User: The target is a plasmid stabilization protein from the Nitrospinae/Tectomicrobia group.

Target sequence: MIPVIFHQDAEAELKEAIAYYERQRAGLGISFQTEVEEAVQLIQQNPRRFPRHHEFGLRGYQTKRFPYTIFYLELDEAAWIVAVAHQRRRPGYWAHRISM

Starting nanobody, numbered sequentially: EVQLQASGGGLVQAGGSLRLSCAASGRTSNTKIIAWFRQAPGKEREFVTAIYLPDGLTSYTDSVKGRFTISRDNAKNTVYLEMNSLKPEDTAVYYCATFDLTYGIVSLRPDNFDYWGQGTQVTVSS

Modelled complex:
């Protein structure tokens, strides 16, 4: 298993989304959180598990029940979660969060 | 145990520049991330920027994007923070920090950092 690091803005996006869904219906935020946690565990086991997003070169997991994509970089011996991105946001709005 | 030494702070006029340094010594084998945090008077410490030392990947908070640049010199075990176009809002004590990255899930919050340098004061006058 490898370490997973959340960009601080990605963590904020995750927390905001959880809170938003919990306000819509009790337990819905927990369902969103659970789906994200399961995806992160799969990334920890195999950081190449999810496909690359062609336009930006990062890998992405699109949530099944929610309109979010989790964008991450596979690094040498780590994975870096760059964004927990609502699909209505401009594609690549998070790109400035990282630089090689 | 790793030890961090931050330096380079000072007084500068708005629009000016400073370069901070964070030198690491001691046991550094698992210290793969160096981050800068800052704390303004009456505020909590906030994330500024970080570098993942093996790959050189960098990350910035939105308010410093385009103005601050973090870099590394792995031969010297030193990380630099170049601060340009400084604003009075950048006035704070700046800290560098790290933790032992082994495995697990971590965010770049102050609570997750185990090793801290002494703060260096940056004051930006209008």
């Amino acid at each position: 298993m490898i370490p997973v690091i959340f960009h601080q803005d990605a963590e904020a996006e995750l927390k905001e989304a959880i809170a938003y869904y919990e306000r819509q219906r009790a337990g819905l935020g927990i369902s969103f959180q659970t789906e994200v946690e399961e995806a992160v565990q799969l990334i920890q086991q195999n950081p190449r598990r999810f496909p690359r997003h062609h336009e930006f070169g990062l890998r992405g997991y699109q949530t099944k029940r929610f309109p979010y994509t989790i964008f991450y970089l596979e690094l040498d011996e780590a994975a870096w979660i760059v964004a927990v991105a609502h699909q209505r946001r401009r594609p690549g709005y998070w790109a400035h969060r990282i630089s090689m | 145990e790793v030890q961090l030494q931050a330096s380079g702070g000072g007084l500068v006029q708005a629009g000016g520049s400073l370069r901070l340094s964070c030198a690491a010594s001691g046991r550094t084998s698992n210290t793969k991330i160096i981050a800068w945090f800052r704390q303004a008077p009456g505020k909590e410490r906030e994330f500024v920027t970080a570098i993942y030392l093996p790959d050189g990947l960098t990350s910035y908070t939105d308010s410093v994007k385009g103005r601050f640049t973090i870099s590394r010199d792995n031969a010297k075990n030193t990380v630099y923070l170049e601060m340009n176009s400084l604003k009075p809002e950048d006035t704070a004590v700046y800290y560098c920090a790290t933790f032992d990255l082994t495995y697990g899930i971590v965010s770049l919050r102050p609570d997750n950092f185990d090793y801290w340098g002494q703060g260096t004061q940056v004051t930006v006058s209008s």

Advisor: The structures and changes in binding described here are all predicted, not measured.

User: The first step is S107→F in the binder's CDR3, where serine hydrogen-bonds to and rests against the target's E11. What happens?

Advisor: Predicted affinity is much higher, and this becomes the reference. F107 gives up the hydrogen bond but lies against both F6 and E11 of the target. Neighboring contacts shift too, but the likely gain is an aromatic ring covering nonpolar surface that serine cannot reach.

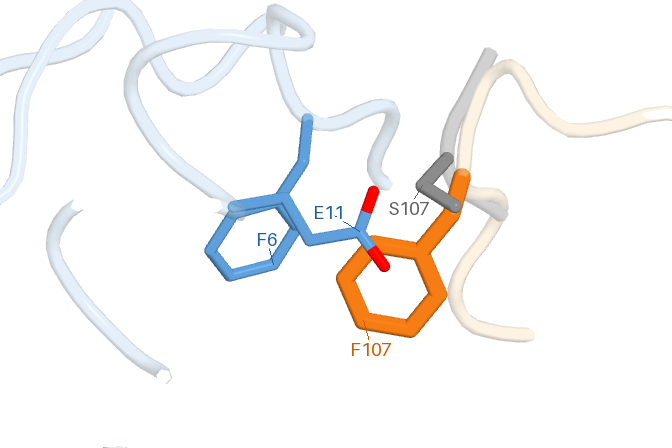
S107→F beside target F6 and E11, with the old side chain gray, the new one orange and target residues blue. Throughout, dashed lines are the polar contacts of just the one model drawn; some don't hold up in repeat predictions, and the text doesn't count them.

User: What about F107→K, replacing that ring against target F6 and E11?

Advisor: It is a far poorer predicted binder, so F107 stays. Lysine touches the same residues but forms no salt bridge with E11. A flexible, charged chain probably covers F6 less well than a flat ring.

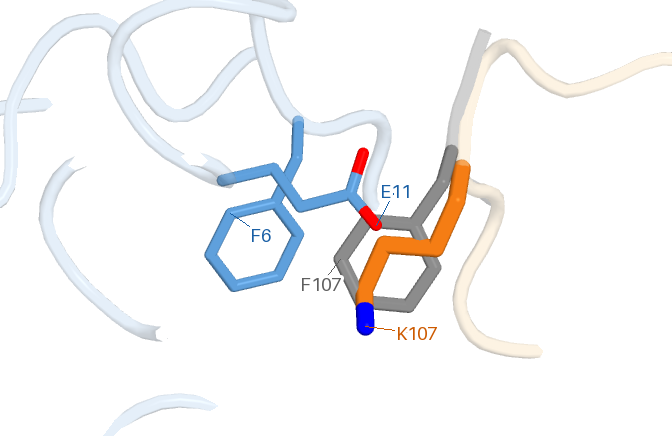
F107→K with target F6 and E11.

User: In CDR2, binder P54 only grazes the target's D76. How does P54→Y fare?

Advisor: The predicted effect is strongly negative. Tyrosine also hardly reaches D76, and binder Y52 loses its hydrogen bond to that residue's backbone. Proline may hold the loop in a shape that positions its neighbors.

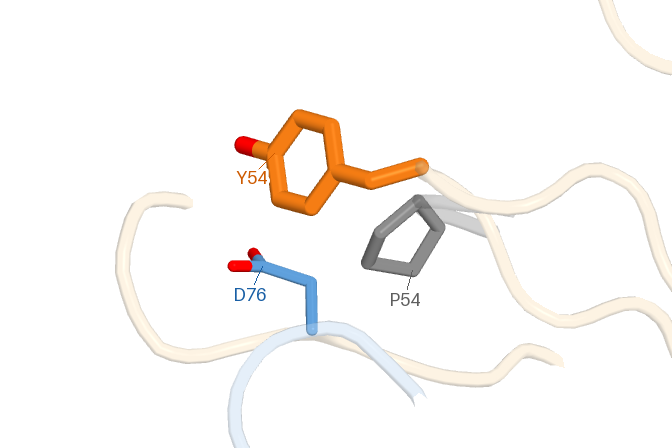
P54→Y near target D76.

User: And I105→L in CDR3, where isoleucine sits against target F6 and V40?

Advisor: Predicted affinity is lower. Leucine keeps F6 and touches V4 instead of V40. The binder residues on either side pair with the target's strand through their backbones, and isoleucine, which branches at the beta carbon, may suit that extended shape better.

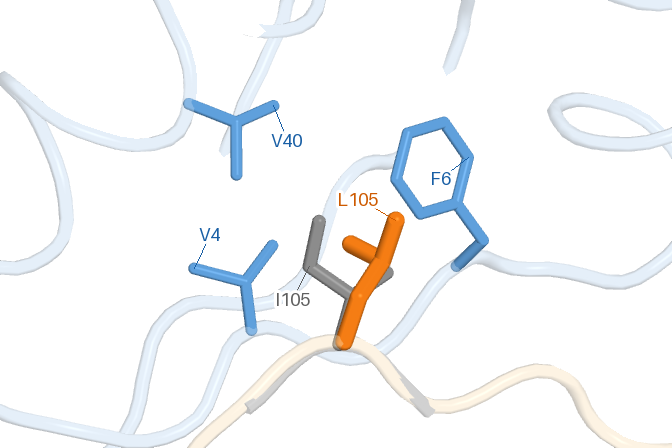
I105→L among target V4, F6 and V40.

User: CDR2's S59 hydrogen-bonds to target H7 and Q8. What does S59→T do?

Advisor: Predicted binding is about the same, and serine stays. Threonine keeps the H7 bond, trades the Q8 bond for one to the target's R97 backbone, and leans on H7 and W80. Either small hydroxyl side chain seems to serve.

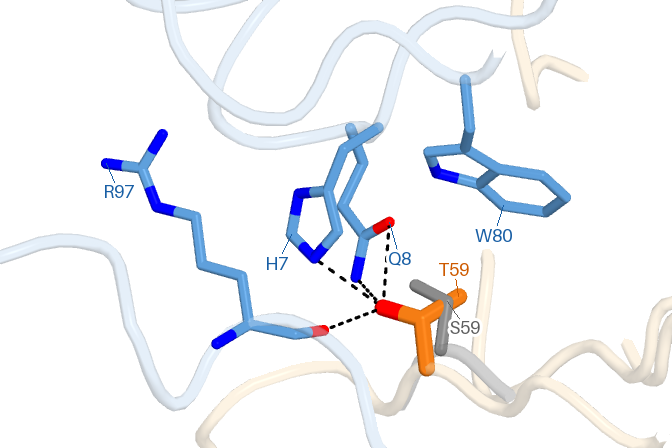
S59→T with target H7, Q8, W80 and R97.

User: Next is L57→S in CDR2. The leucine nestles among target L73, L75, W80 and M100.

Advisor: That is expected to hurt badly. Serine only brushes those residues, and binder Y52 loses several contacts, including its bond to the target's D76 backbone. Binder A50 and S59 now touch W80, but a small polar residue probably leaves this hydrophobic patch poorly filled.

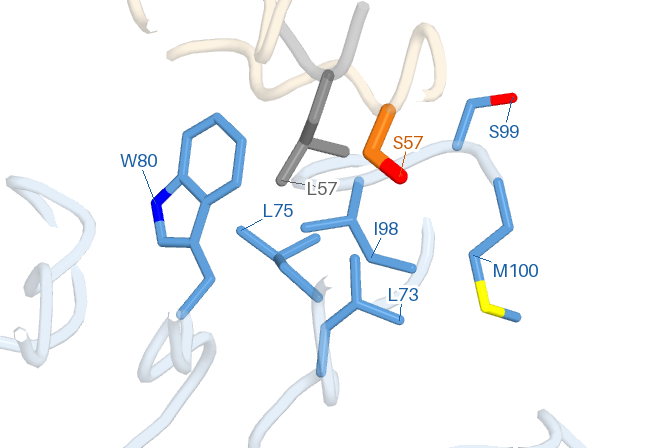
L57→S facing target L73, L75, W80 and M100.

User: Binder Y52, also in CDR2, contacts target I5, L75, D76 and A78 and hydrogen-bonds to the D76 backbone. What about Y52→R?

Advisor: It underperforms by a wide margin in silico. The complex has no reliable predicted arrangement, so arginine's contacts are unknown. Plausibly a charged chain cannot stand in for a ring on this largely nonpolar surface, even with acidic residues nearby.

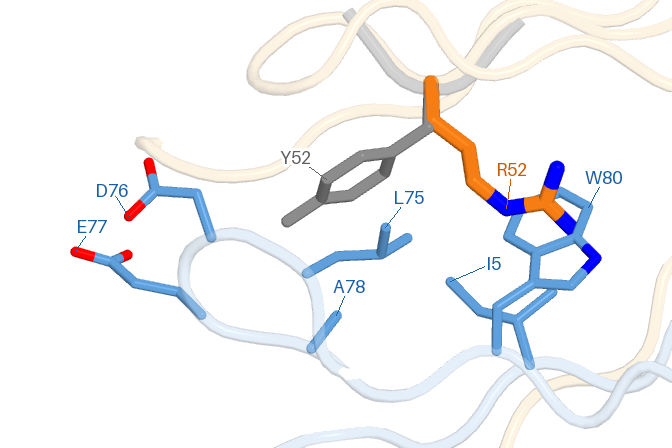
Y52→R laid onto the earlier design's pose, near target I5, L75, D76, A78 and W80.

User: How about T102→N in CDR3, where threonine scarcely touches the target's P3?

Advisor: The predicted effect is neutral, so the reference stands. Asparagine is just as marginal against P3, suggesting that neither side chain contributes much.

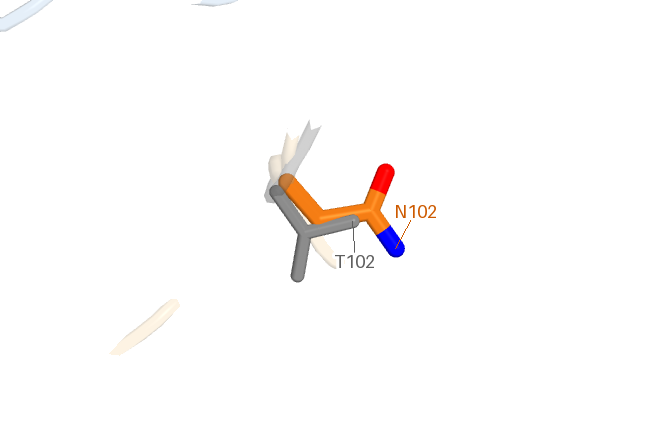
T102→N, with no target residue close enough to be drawn.

User: Back at the binder's ring against target F6 and E11, what does F107→V give?

Advisor: Much lower predicted affinity. Valine still touches both, while hydrogen bonds elsewhere rearrange, with binder S59 and Y60 losing theirs to target Q8. Since serine, lysine and valine all trail phenylalanine, the site seems to need a broad ring, and hydrophobicity alone is not enough.

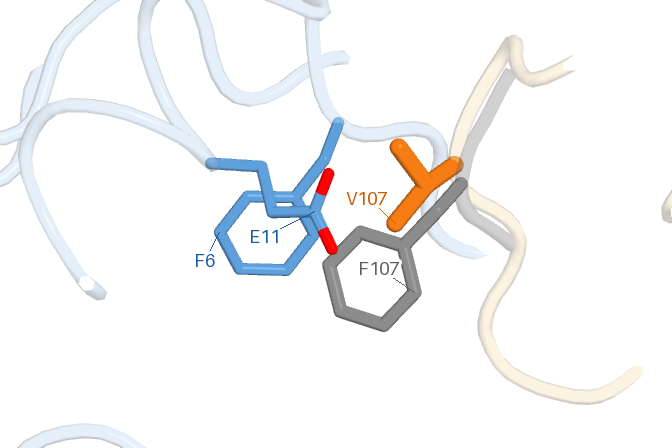
F107→V with target F6 and E11.

User: Binder V106 pairs its backbone with target V4 and F6, and its side chain meets I5. What follows from V106→T?

Advisor: The replacement is expected to hurt. The backbone hydrogen bonds survive, but both this residue and binder Y52 lose contact with I5. Threonine has nearly valine's shape, so the likely cost is a hydroxyl in nonpolar surroundings.

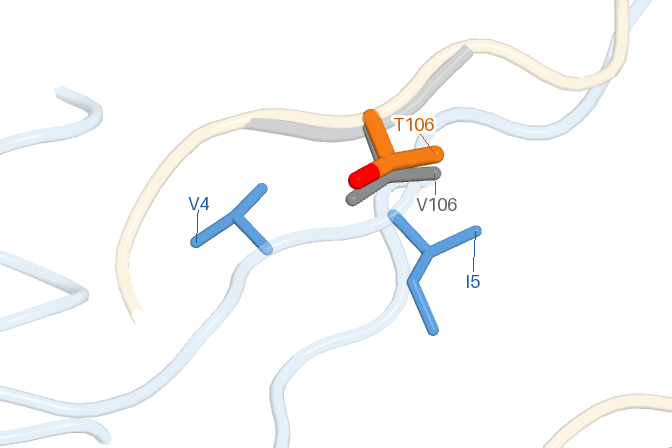
V106→T beside target V4 and I5.

User: In CDR1, I33 rests on the target's I5. How does I33→L compare?

Advisor: It is a better predicted binder and becomes the reference, carrying F107 along. Leucine keeps I5 and also reaches target W80, while binder P54 settles against D76. Branching farther from the backbone probably lets it fill more of this hydrophobic surface.

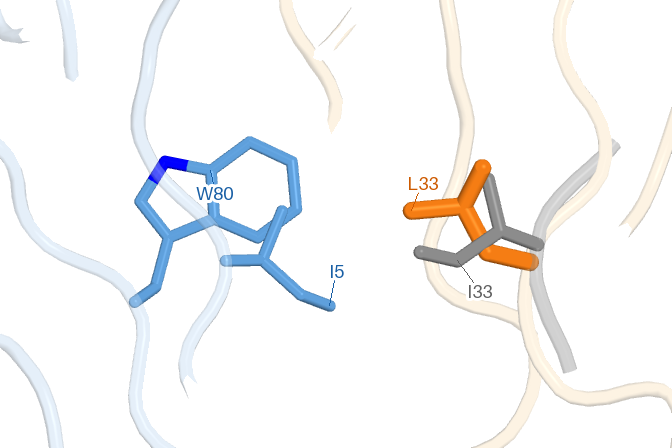
I33→L with target I5 and W80.

User: CDR3's Y103 lies against the target's M1. What happens with Y103→G?

Advisor: Predicted affinity is essentially unchanged, and tyrosine is kept. Glycine only skims target M1, I2, P3 and Q44. Contact with a chain end, which is often mobile, may be worth little.

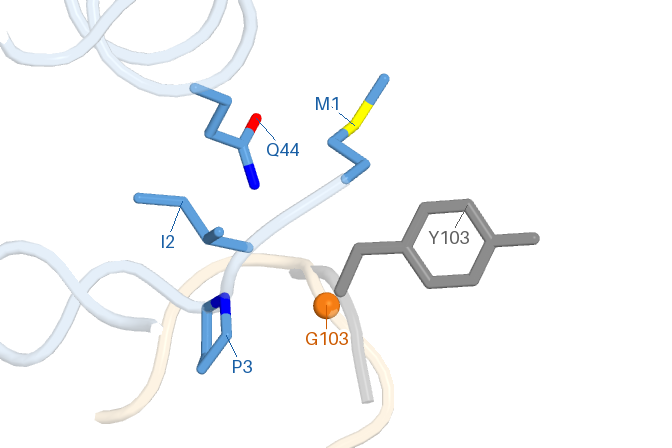
Y103→G near target M1, I2, P3 and Q44.

User: And G104→R, where the binder's glycine makes a backbone hydrogen bond with target V4?

Advisor: It performs on a par in silico, so glycine remains. Arginine keeps that bond and adds no steady contact. The interaction belongs to the backbone, which probably explains why such different residues both fit.

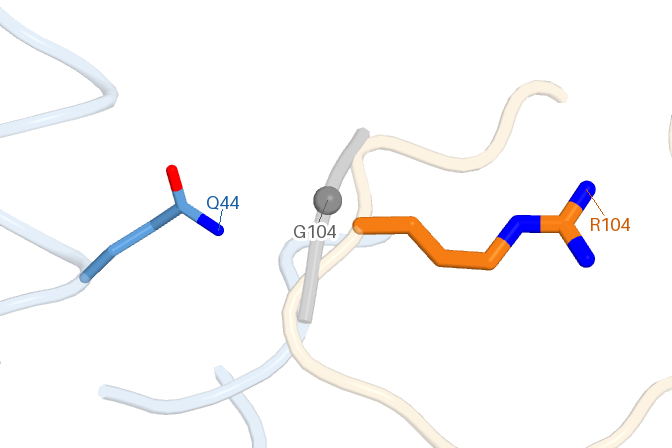
G104→R near target Q44.

User: Binder I105 still touches target F6 and V40. What about I105→V?

Advisor: The predicted effect is negligible, and isoleucine stays. Valine holds on to F6 but not V40, so losing V40 is unlikely to explain leucine's poorer result. Valine and isoleucine share beta branching, which may be what counts here.

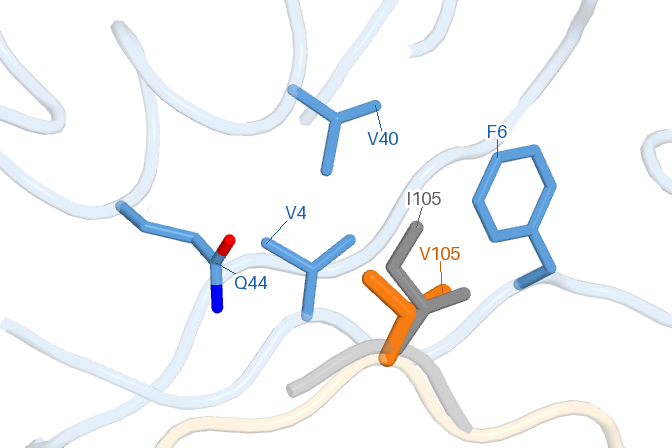
I105→V among target V4, F6, V40 and Q44.

User: In CDR3, L108 leans on the target's W80. How does L108→H turn out?

Advisor: The predicted effect is large and negative. Histidine leaves W80 and hydrogen-bonds to the target's F6 backbone, while its own backbone bonds to E11. Contacts shift in CDR2, where binder Y52, P54 and D55 all lose interactions with target D76. The new polar bonds apparently cannot make up for the lost hydrophobic contact and the disturbed loop.

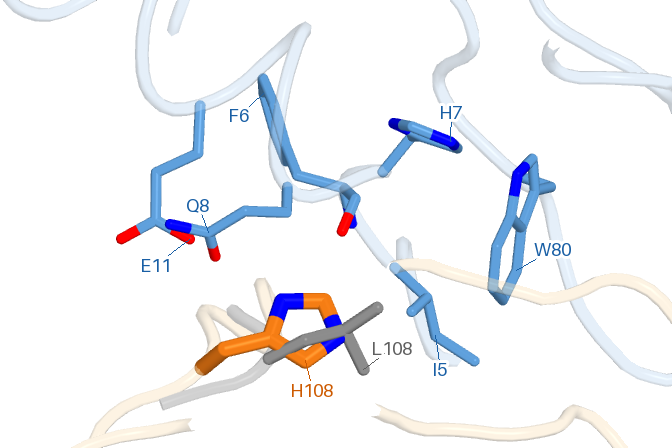
L108→H with target F6, E11 and W80.

User: CDR3's F99 makes only glancing contact with target I5. What does F99→I do?

Advisor: It outperforms the reference in silico and takes its place. Isoleucine has no consistent contact with the target. Elsewhere, binder Y52 gains W80 and the G104 backbone bonds to target Q44, while Y52 loses its packing against D76 and V106 against I5. The effect may be indirect, through loop shape, but the contacts do not settle it.

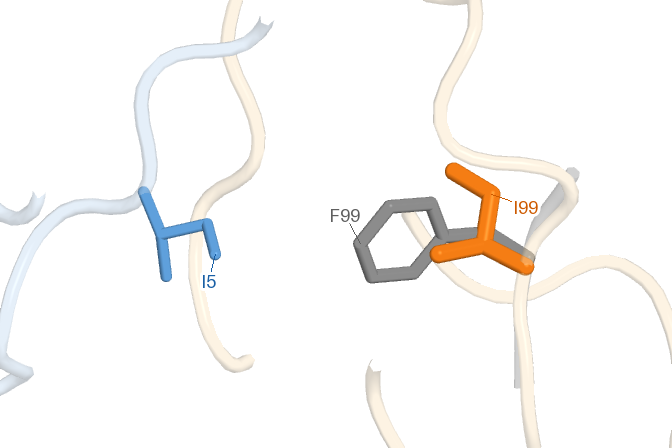
F99→I near target I5.

User: Which design comes out best overall?

Advisor: The one combining S107→F, I33→L and F99→I. Its predicted affinity is far higher than the starting nanobody's, and its interface is modelled with confidence.

Final sequence: EVQLQASGGGLVQAGGSLRLSCAASGRTSNTKLIAWFRQAPGKEREFVTAIYLPDGLTSYTDSVKGRFTISRDNAKNTVYLEMNSLKPEDTAVYYCATIDLTYGIVFLRPDNFDYWGQGTQVTVSS

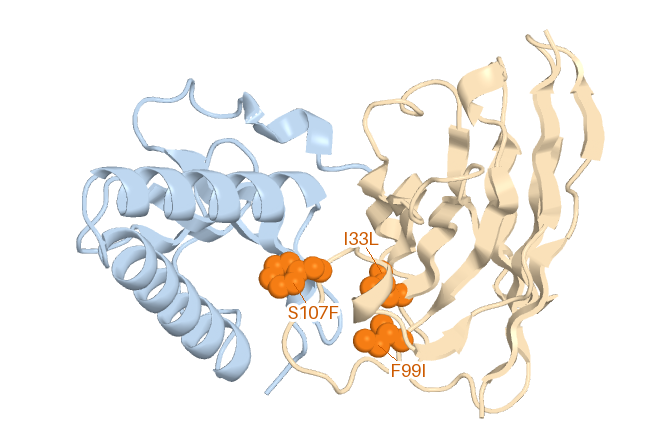
The final complex, with the target pale blue, the binder pale orange and side chains that differ from the start as orange spheres.

User: What does this target want from a binder?

Advisor: The predictions favor a CDR3 that pairs with the target's strand at V4 and F6 through the backbones of binder positions 104 and 106. Around that pairing, they favor a beta-branched hydrophobic residue at 105, nonpolar valine at 106 and an aromatic ring at 107 over target F6 and E11.

They also favor covering the target's hydrophobic face of I5, L73, L75, A78, W80 and M100 with binder L33, Y52, L57 and L108, with P54 and I99 probably supporting the loops. At the rim, binder K32 and R109 form salt bridges with target E77 and E11, though no step tests their value.

Binder positions 59, 102, 103 and 104 tolerate the replacements tried, without a predicted gain. The changes to avoid are polar or charged side chains at 52, 57, 106 and 108, giving up the ring at 107, leucine at 105, and tyrosine in place of the proline at 54.